# Editing a minibinder against a nucleotidyl transferase domain

The binder covers a greasy stretch of helix, edged with polar side chains, and a neighbouring strand on a polymerase nucleotidyl transferase domain-containing protein from Pseudomonadota.

Target sequence: MTGQTDDVILIGGAIEVSRAALKALARKYHIHRLSLFGSAARGELRPDSDIDLMVEFEPGKAPSLWKVVALQEEFSTLFQGRPVDVTSPEILRNPFRRKTIEKDLKVLFDEAAISVCSPCSKMTCRS

Starting binder, 65 residues: PAERALDRLLRKVRREAIEQGRSERMVRLVLQYVVKIYRNLAPEIAEIARRKARRTFEEYKRAMQ

Predicted structure:
């Protein structure tokens, strides 16, 4: 068996996604942390379920709504055509809902972790 | 306060759609995304958001004719 199973992430127990493809797409949109939440993060993904993503953009790089929609379409393609629902901390203003979602997050990609080794910021350096 | 934020956002979307010549398809998708956001974050104004998004889309279409 010589398939390309190295560097593959299994989303919600059902969808194989190339780590390299995921990383490239995240960098294209200036995402420094990408996480699953909802049913996909809990391993409860049904064949027709949406994929819920929590997306944190690089400081000062938050996209227009036009780019958010484009991003959702590109992630949908990466996730085998499933609808993708992108949420970011800037959009989610209810602190109670943020706290609940943060508890269930499954981190897929995190370039902010490299920055965490720097002594420069408590908000981004927390672990 | 949520409704005022919605109004500002919809005005911004309409302005940008017209100025940038965005396709009808892209405008529809962005407005659907705005409605989805408000359905989740401020459900008490979800129907208002749907109604205002529809009005915004019709205004965009008229401006692009």
């Amino acid at each position: 068996m010589t398939g390309q199973t190295d560097d593959v992430i299994l989303i919600g127990g059902a969808i194989e996604v190339s780590r390299a493809a995921l990383k490239a797409l995240a960098r294209k949109y200036h995402i420094h942390r990408l996480s699953l939440f909802g049913s996909a993060a809990r391993g409860e993904l049904r064949p027709d379920s949406d994929i819920d993503l929590m997306v944190e953009f690089e400081p000062g790089k938050a996209p227009s709504l036009w780019k958010v929609v484009a991003l959702q379409e590109e992630f949908s393609t990466l996730f085998q055509g499933r609808p993708v629902d992108v949420t970011s901390p800037e959009i989610l203003r209810n602190p109670f809902r943020r706290k609940t979602i943060e508890k269930d997050l499954k981190v897929l990609f995190d370039e902010a972790a490299i920055s965490v080794c720097s002594p420069c910021s408590k908000m981004t350096c927390r672990s | 306060p949520a409704e005022r934020a919605l109004d500002r956002l919809l005005r911004k979307v309409r302005r940008e759609a017209i100025e940038q010549g965005r396709s009808e398809r892209m405008v529809r998708l962005v407005l659907q995304y705005v409605v989805k956001i408000y359905r989740n974050l401020a459900p008490e104004i979800a129907e208002i958001a749907r109604r205002k998004a529809r009005r915004t889309f019709e205004e965009y279409k008229r401006a692009m004719q």

The binder's first two helices surround target W66 and cover L65, V68 and V69, with the second continuing toward D85 and I91. Throughout, residues numbered below 50 are the binder's and those above 60 are the target's.

Every structure and binding effect here is a computed estimate, with nothing measured. Each candidate is made from, and compared with, the best design so far, called the incumbent.

## V13A + V30I

V13 rests against target W66, and V30 against L65, W66 and V69. What does this pair of edits do to predicted binding?

It weakens it greatly, leaving no reliable pose. Alanine may leave a gap while isoleucine crowds the patch, but their effects cannot be separated.

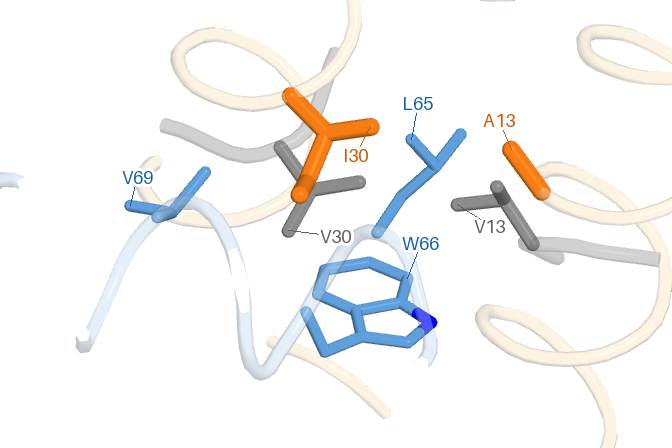
V30I and V13A beside target L65, W66 and V69, with old side chains gray, new ones orange and target residues blue. Here and below, any dashes link polar atoms that lie close in one sampled model; the text follows the consensus of the predictions, so the two can differ.

## A17G + Q20M + V30I

A17 lies against W66, Q20 grazes it, and V30 sits over the greasy patch. True or false: this candidate is predicted to bind less well than the incumbent.

True, far less well, and its placement is uncertain. V30I recurs, raising suspicion, though glycine could also destabilize the first helix.

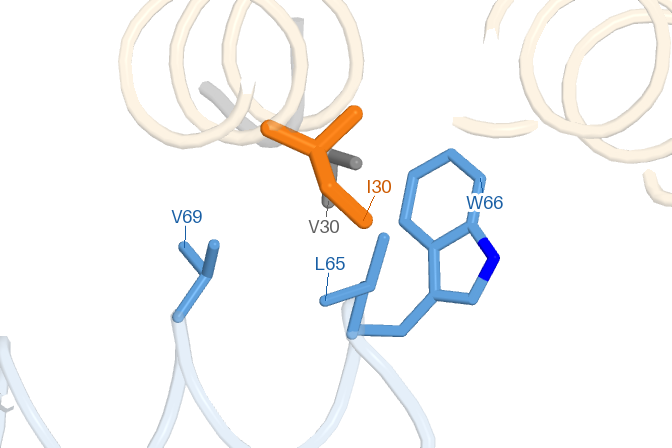
V30I beside target L65, W66 and V69.

## A17V + R25N + N40S

A17 touches W66, R25 forms a salt bridge with target E73, and N40 brushes D85 and R97. Do these edits weaken or strengthen the modelled grip?

They weaken it sharply, and no dependable pose emerges. Asparagine cannot supply the salt bridge, and branched valine may fit poorly beside W66.

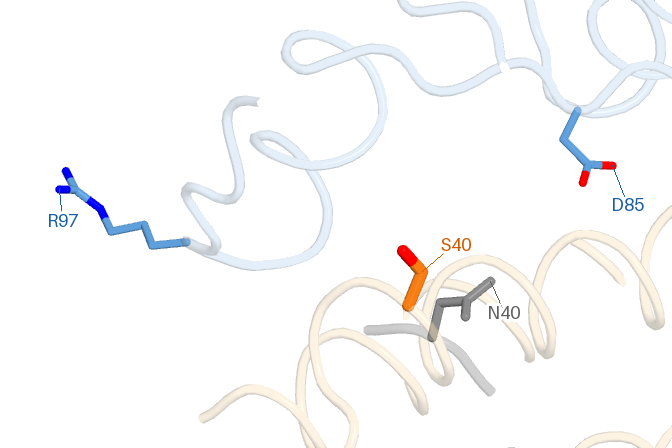
N40S beside target D85 and R97.

## V27A + Y38F + N40D

V27 presses on W66, Y38 has no steady target contact, and N40 skims D85 and R97. Would you expect these edits to loosen the hold?

No, the predicted hold tightens greatly, and this becomes the incumbent. A27 only grazes W66, F38 stays off the target, and D40 rests against I91, while K36 loses its salt bridge to D85. A smaller residue at 27 may let the helices settle better around W66, though no edit can be credited alone.

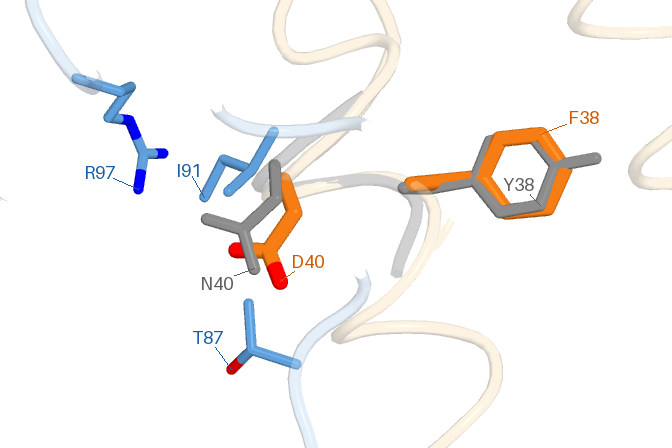
N40D and Y38F with target T87, I91 and R97, the old binder laid onto the new pose.

## A17E + K36H + D40Y

A17 contacts W66, K36 lies along D85 and T87 and hydrogen-bonds to T87, and D40 meets I91. Do these edits reduce predicted affinity?

Yes, drastically, with no trustworthy pose. Glutamate brings charge to a nonpolar contact, histidine lacks lysine's reach, and tyrosine adds bulk; any could be responsible.

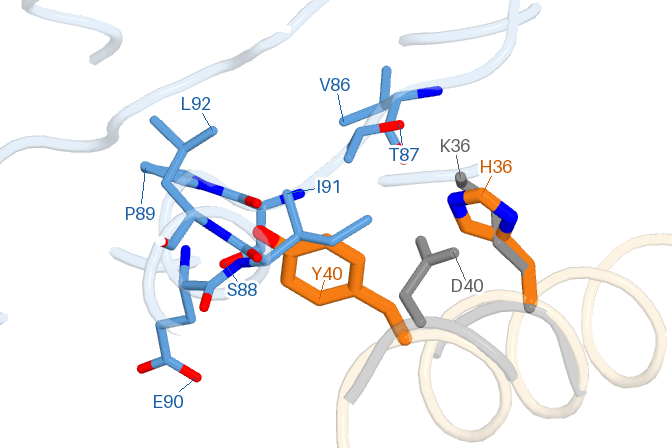
D40Y and K36H near target T87, E90 and I91, the variant laid onto the earlier pose.

## R25N + L41V

R25 pairs with E73, and L41 leans on I91. Is this candidate worth pursuing for binding?

No, it is predicted to bind worse. N25 makes no steady contact and V41 merely brushes E90, suggesting that both shorter side chains fall short of their former partners.

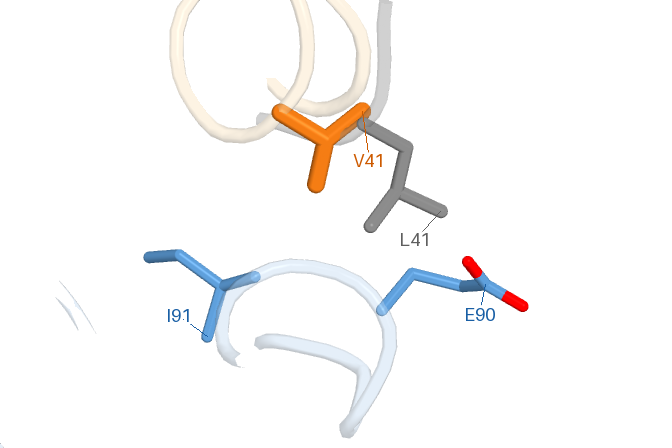
L41V beside target E90 and I91.

## R22K + A27V

R22, in the loop between the helices, lies against W66, which A27 only grazes. What do these edits do to predicted binding?

They weaken it greatly. K22 and V27 both contact W66, but the pose shifts: K36 regains its D85 salt bridge and L41 leaves I91. Valine's return may push the binder out of position, although R22K could contribute.

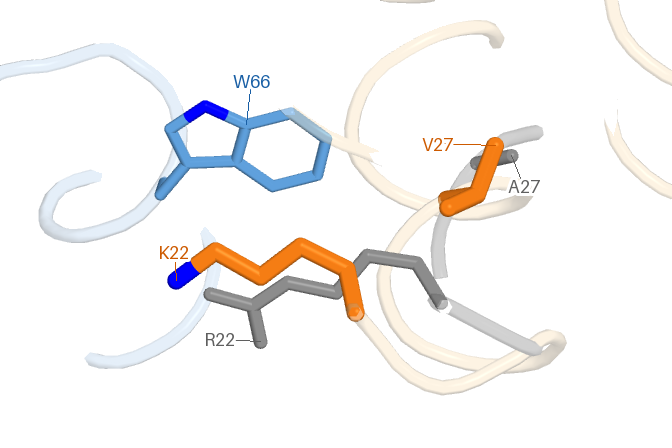
R22K and A27V beside target W66.

## E16Q + V30D

E16 rests on W66 and hydrogen-bonds to it, while V30 covers L65, W66 and V69. True or false: the candidate's predicted binding falls below the incumbent's.

True, far below, and no convincing pose remains. Burying aspartate's charge among greasy residues is the likeliest cause, though E16Q is not tested separately.

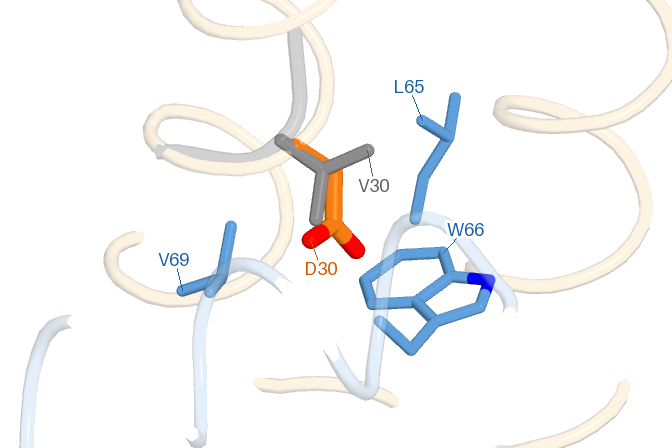
V30D against target L65, W66 and V69, the variant laid onto the earlier pose.

## K36M + D40N + L41H

K36 touches D85 and hydrogen-bonds to T87, while D40 and L41 both meet I91. Does the modelled grip grow weaker or stronger?

Much weaker. M36 grazes V86, N40 grazes K99, and H41 lies against L92 and F96. Losing the T87 bond and the packing on I91 probably outweighs these new contacts.

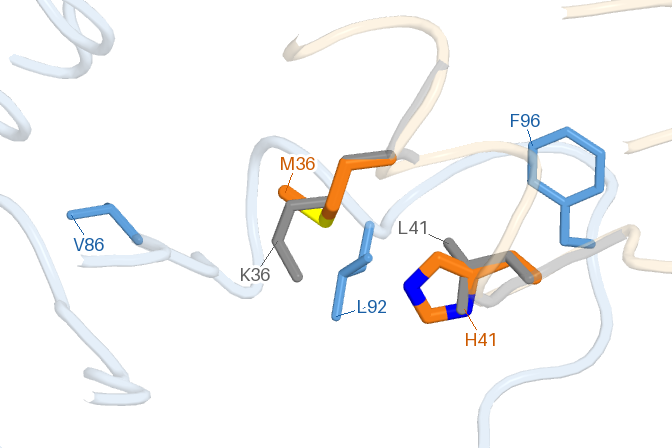
L41H and K36M with target V86, L92 and F96, the old binder laid onto the new pose.

## R25H + A27L

R25 bridges to E73, and A27 sits at the fringe of W66. Would you expect a looser hold?

Yes, the predicted hold loosens. H25 finds no steady partner, and L27 presses on W66 while M26 loses touch with V69. Histidine, short and mostly neutral, seems a poor substitute for arginine, and leucine may nudge the helix.

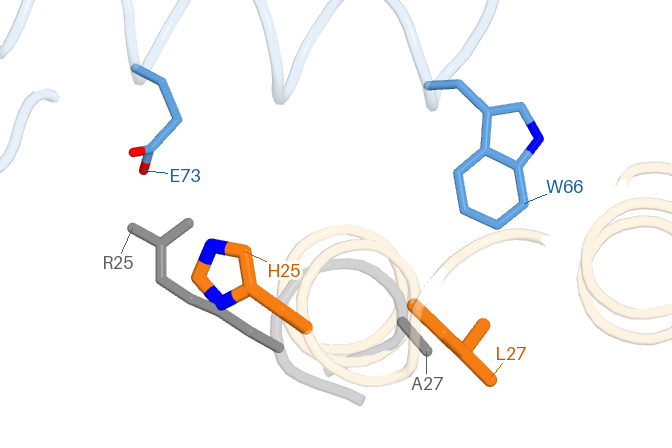
R25H and A27L beside target W66 and E73.

## R25D + V30A + R39L

R25 pairs with E73, V30 spans the greasy patch, and R39 makes a backbone hydrogen bond with R97. Is predicted affinity reduced?

Yes, it drops. D25 and L39 have no steady contacts, A30 keeps only W66, and V13 replaces L9 against L65. Aspartate shares E73's charge, and alanine probably underfills valine's space.

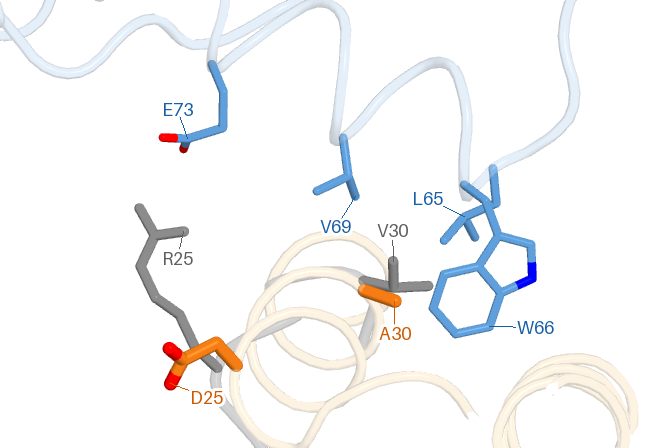
V30A and R25D beside target L65, W66, V69 and E73.

## P1S + R14L

Neither P1, at the chain's start, nor R14, in the first helix, touches the target steadily. Is this candidate worth pursuing for binding?

Yes, it is predicted to bind better and becomes the incumbent. S1 and L14 also stay off the target, so contacts do not explain the gain. An effect on the binder's own fold is possible.

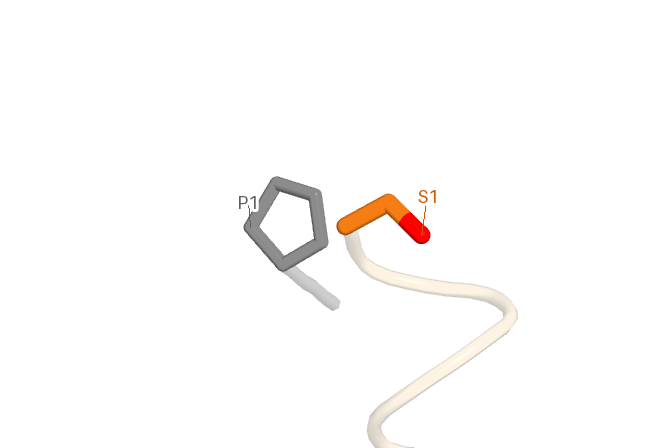
P1S, with no target residue close enough to be drawn.

## A27V + Y33K + L41N

A27 grazes W66, and L41 rests on E90 and I91. Y33 lies across L65, V68 and Q72 and hydrogen-bonds to the backbone of V86. What happens to predicted binding?

It weakens, despite new polar contacts. K33 touches V69, keeps the V86 bond, hydrogen-bonds to Q72 and forms a salt bridge with D85. N41 touches L92 and bonds to the backbone of I91, R93 and N94, while V27 presses on W66 and I37 meets I91.

However, K36 loses its T87 bond, and D40 leaves I91 and sits near the like-charged D85. Those changes, with the loss of tyrosine's ring, may outweigh the gains.

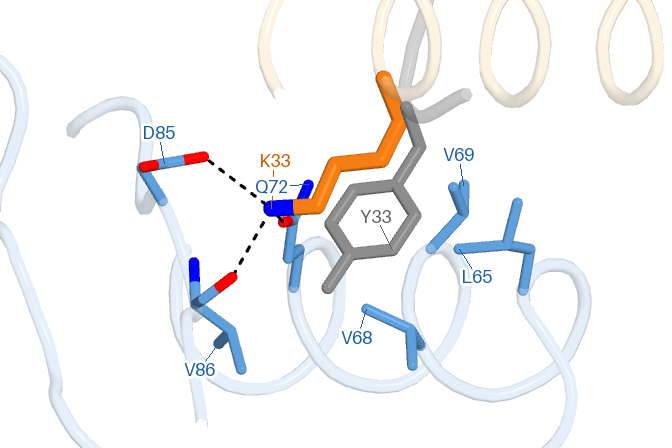
Y33K among target L65, V68, V69, Q72, D85 and V86.

## A17T + R22K + K36L

A17 and R22 flank W66, while K36 touches D85 and hydrogen-bonds to T87. True or false: predicted binding no longer matches the incumbent's.

True, it is far weaker, with no reliable pose. Leucine cannot make lysine's hydrogen bond and threonine may crowd W66, but the blame cannot be assigned.

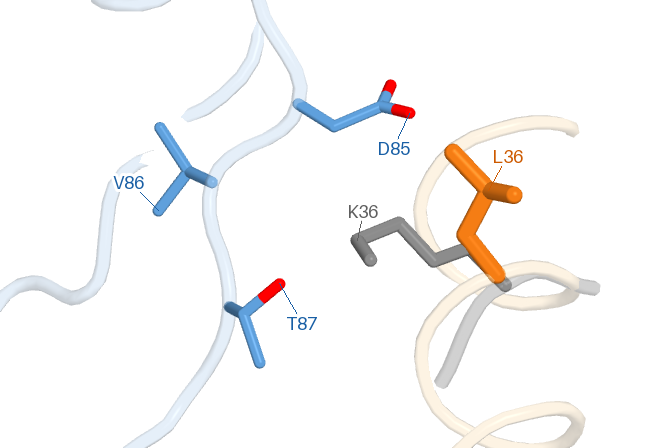
K36L near target D85, V86 and T87, the variant laid onto the earlier pose.

## A27V + Y33Q

A27 just reaches W66, while Y33 links L65, V68 and Q72 to the V86 backbone. Do these edits weaken or strengthen the modelled grip?

They weaken it. V27 presses on W66, and Q33 retains only V68. Glutamine seemingly cannot replace the ring's breadth and the hydroxyl's reach, though A27V may share the cost.

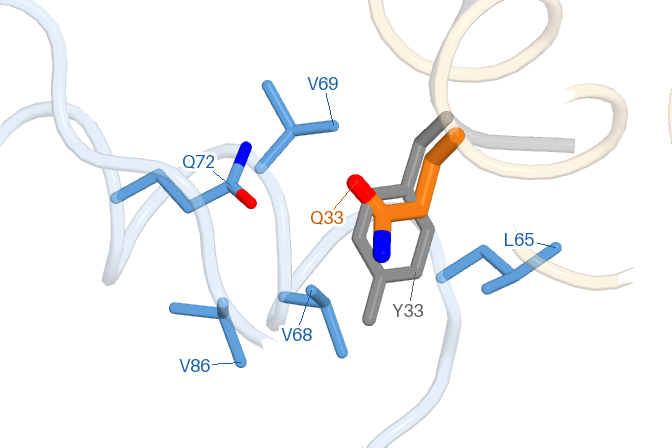
Y33Q beside target L65, V68, V69, Q72 and V86.

## R22I + P43Q

R22 lies against W66, and P43, in a loop, has no steady target contact. Would you expect the hold to loosen?

Yes, the predicted hold loosens greatly, and the pose becomes uncertain. Arginine's flat, charged end can suit a tryptophan ring in a way isoleucine cannot, and removing proline may also reshape its loop.

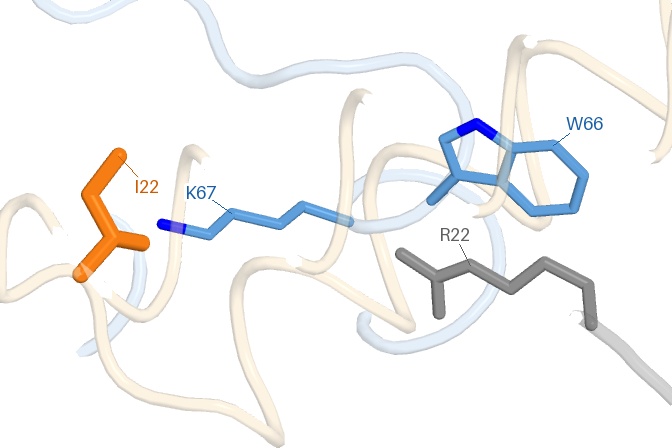
R22I near target W66 and K67, the variant laid onto the earlier pose.

## The resulting design

The best design carries V27A + Y38F + N40D and P1S + R14L. It is predicted to bind far better than the start, with a confidently modelled interface.

Final sequence: SAERALDRLLRKVLREAIEQGRSERMARLVLQYVVKIFRDLAPEIAEIARRKARRTFEEYKRAMQ

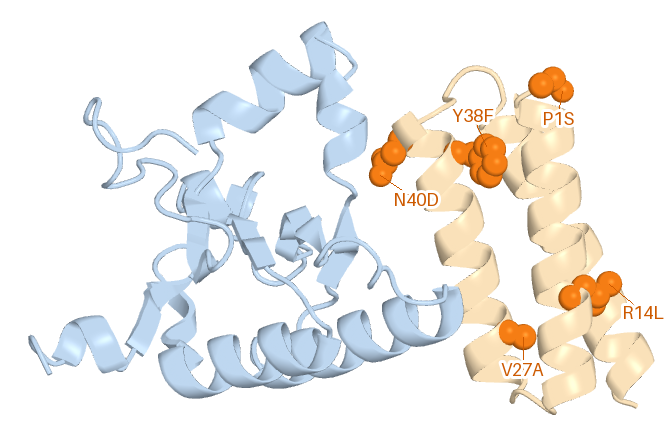
The final complex, target pale blue and binder pale orange, with side chains that differ from the start as orange spheres.

## What this target wants

The predictions favor a close fit around target W66, L65 and V69, supplied by the binder's nonpolar L9, V13, A17, M26, L29 and V30, with E16 and R22 also meeting the tryptophan. They favor alanine at 17 and 27 and valine at 30.

Around that core, they favor arginine at 25 for E73, tyrosine at 33 to join the target's helix to its strand, and lysine at 36 for T87. R39 bonds with R97, while D40 and L41 cover I91.

Since edits always come in groups, these preferences are inferences. They argue against bulk at 27, charge at 30, shorter side chains at 25, and replacing R22 or K36. New polar contacts need not pay off when they displace existing packing.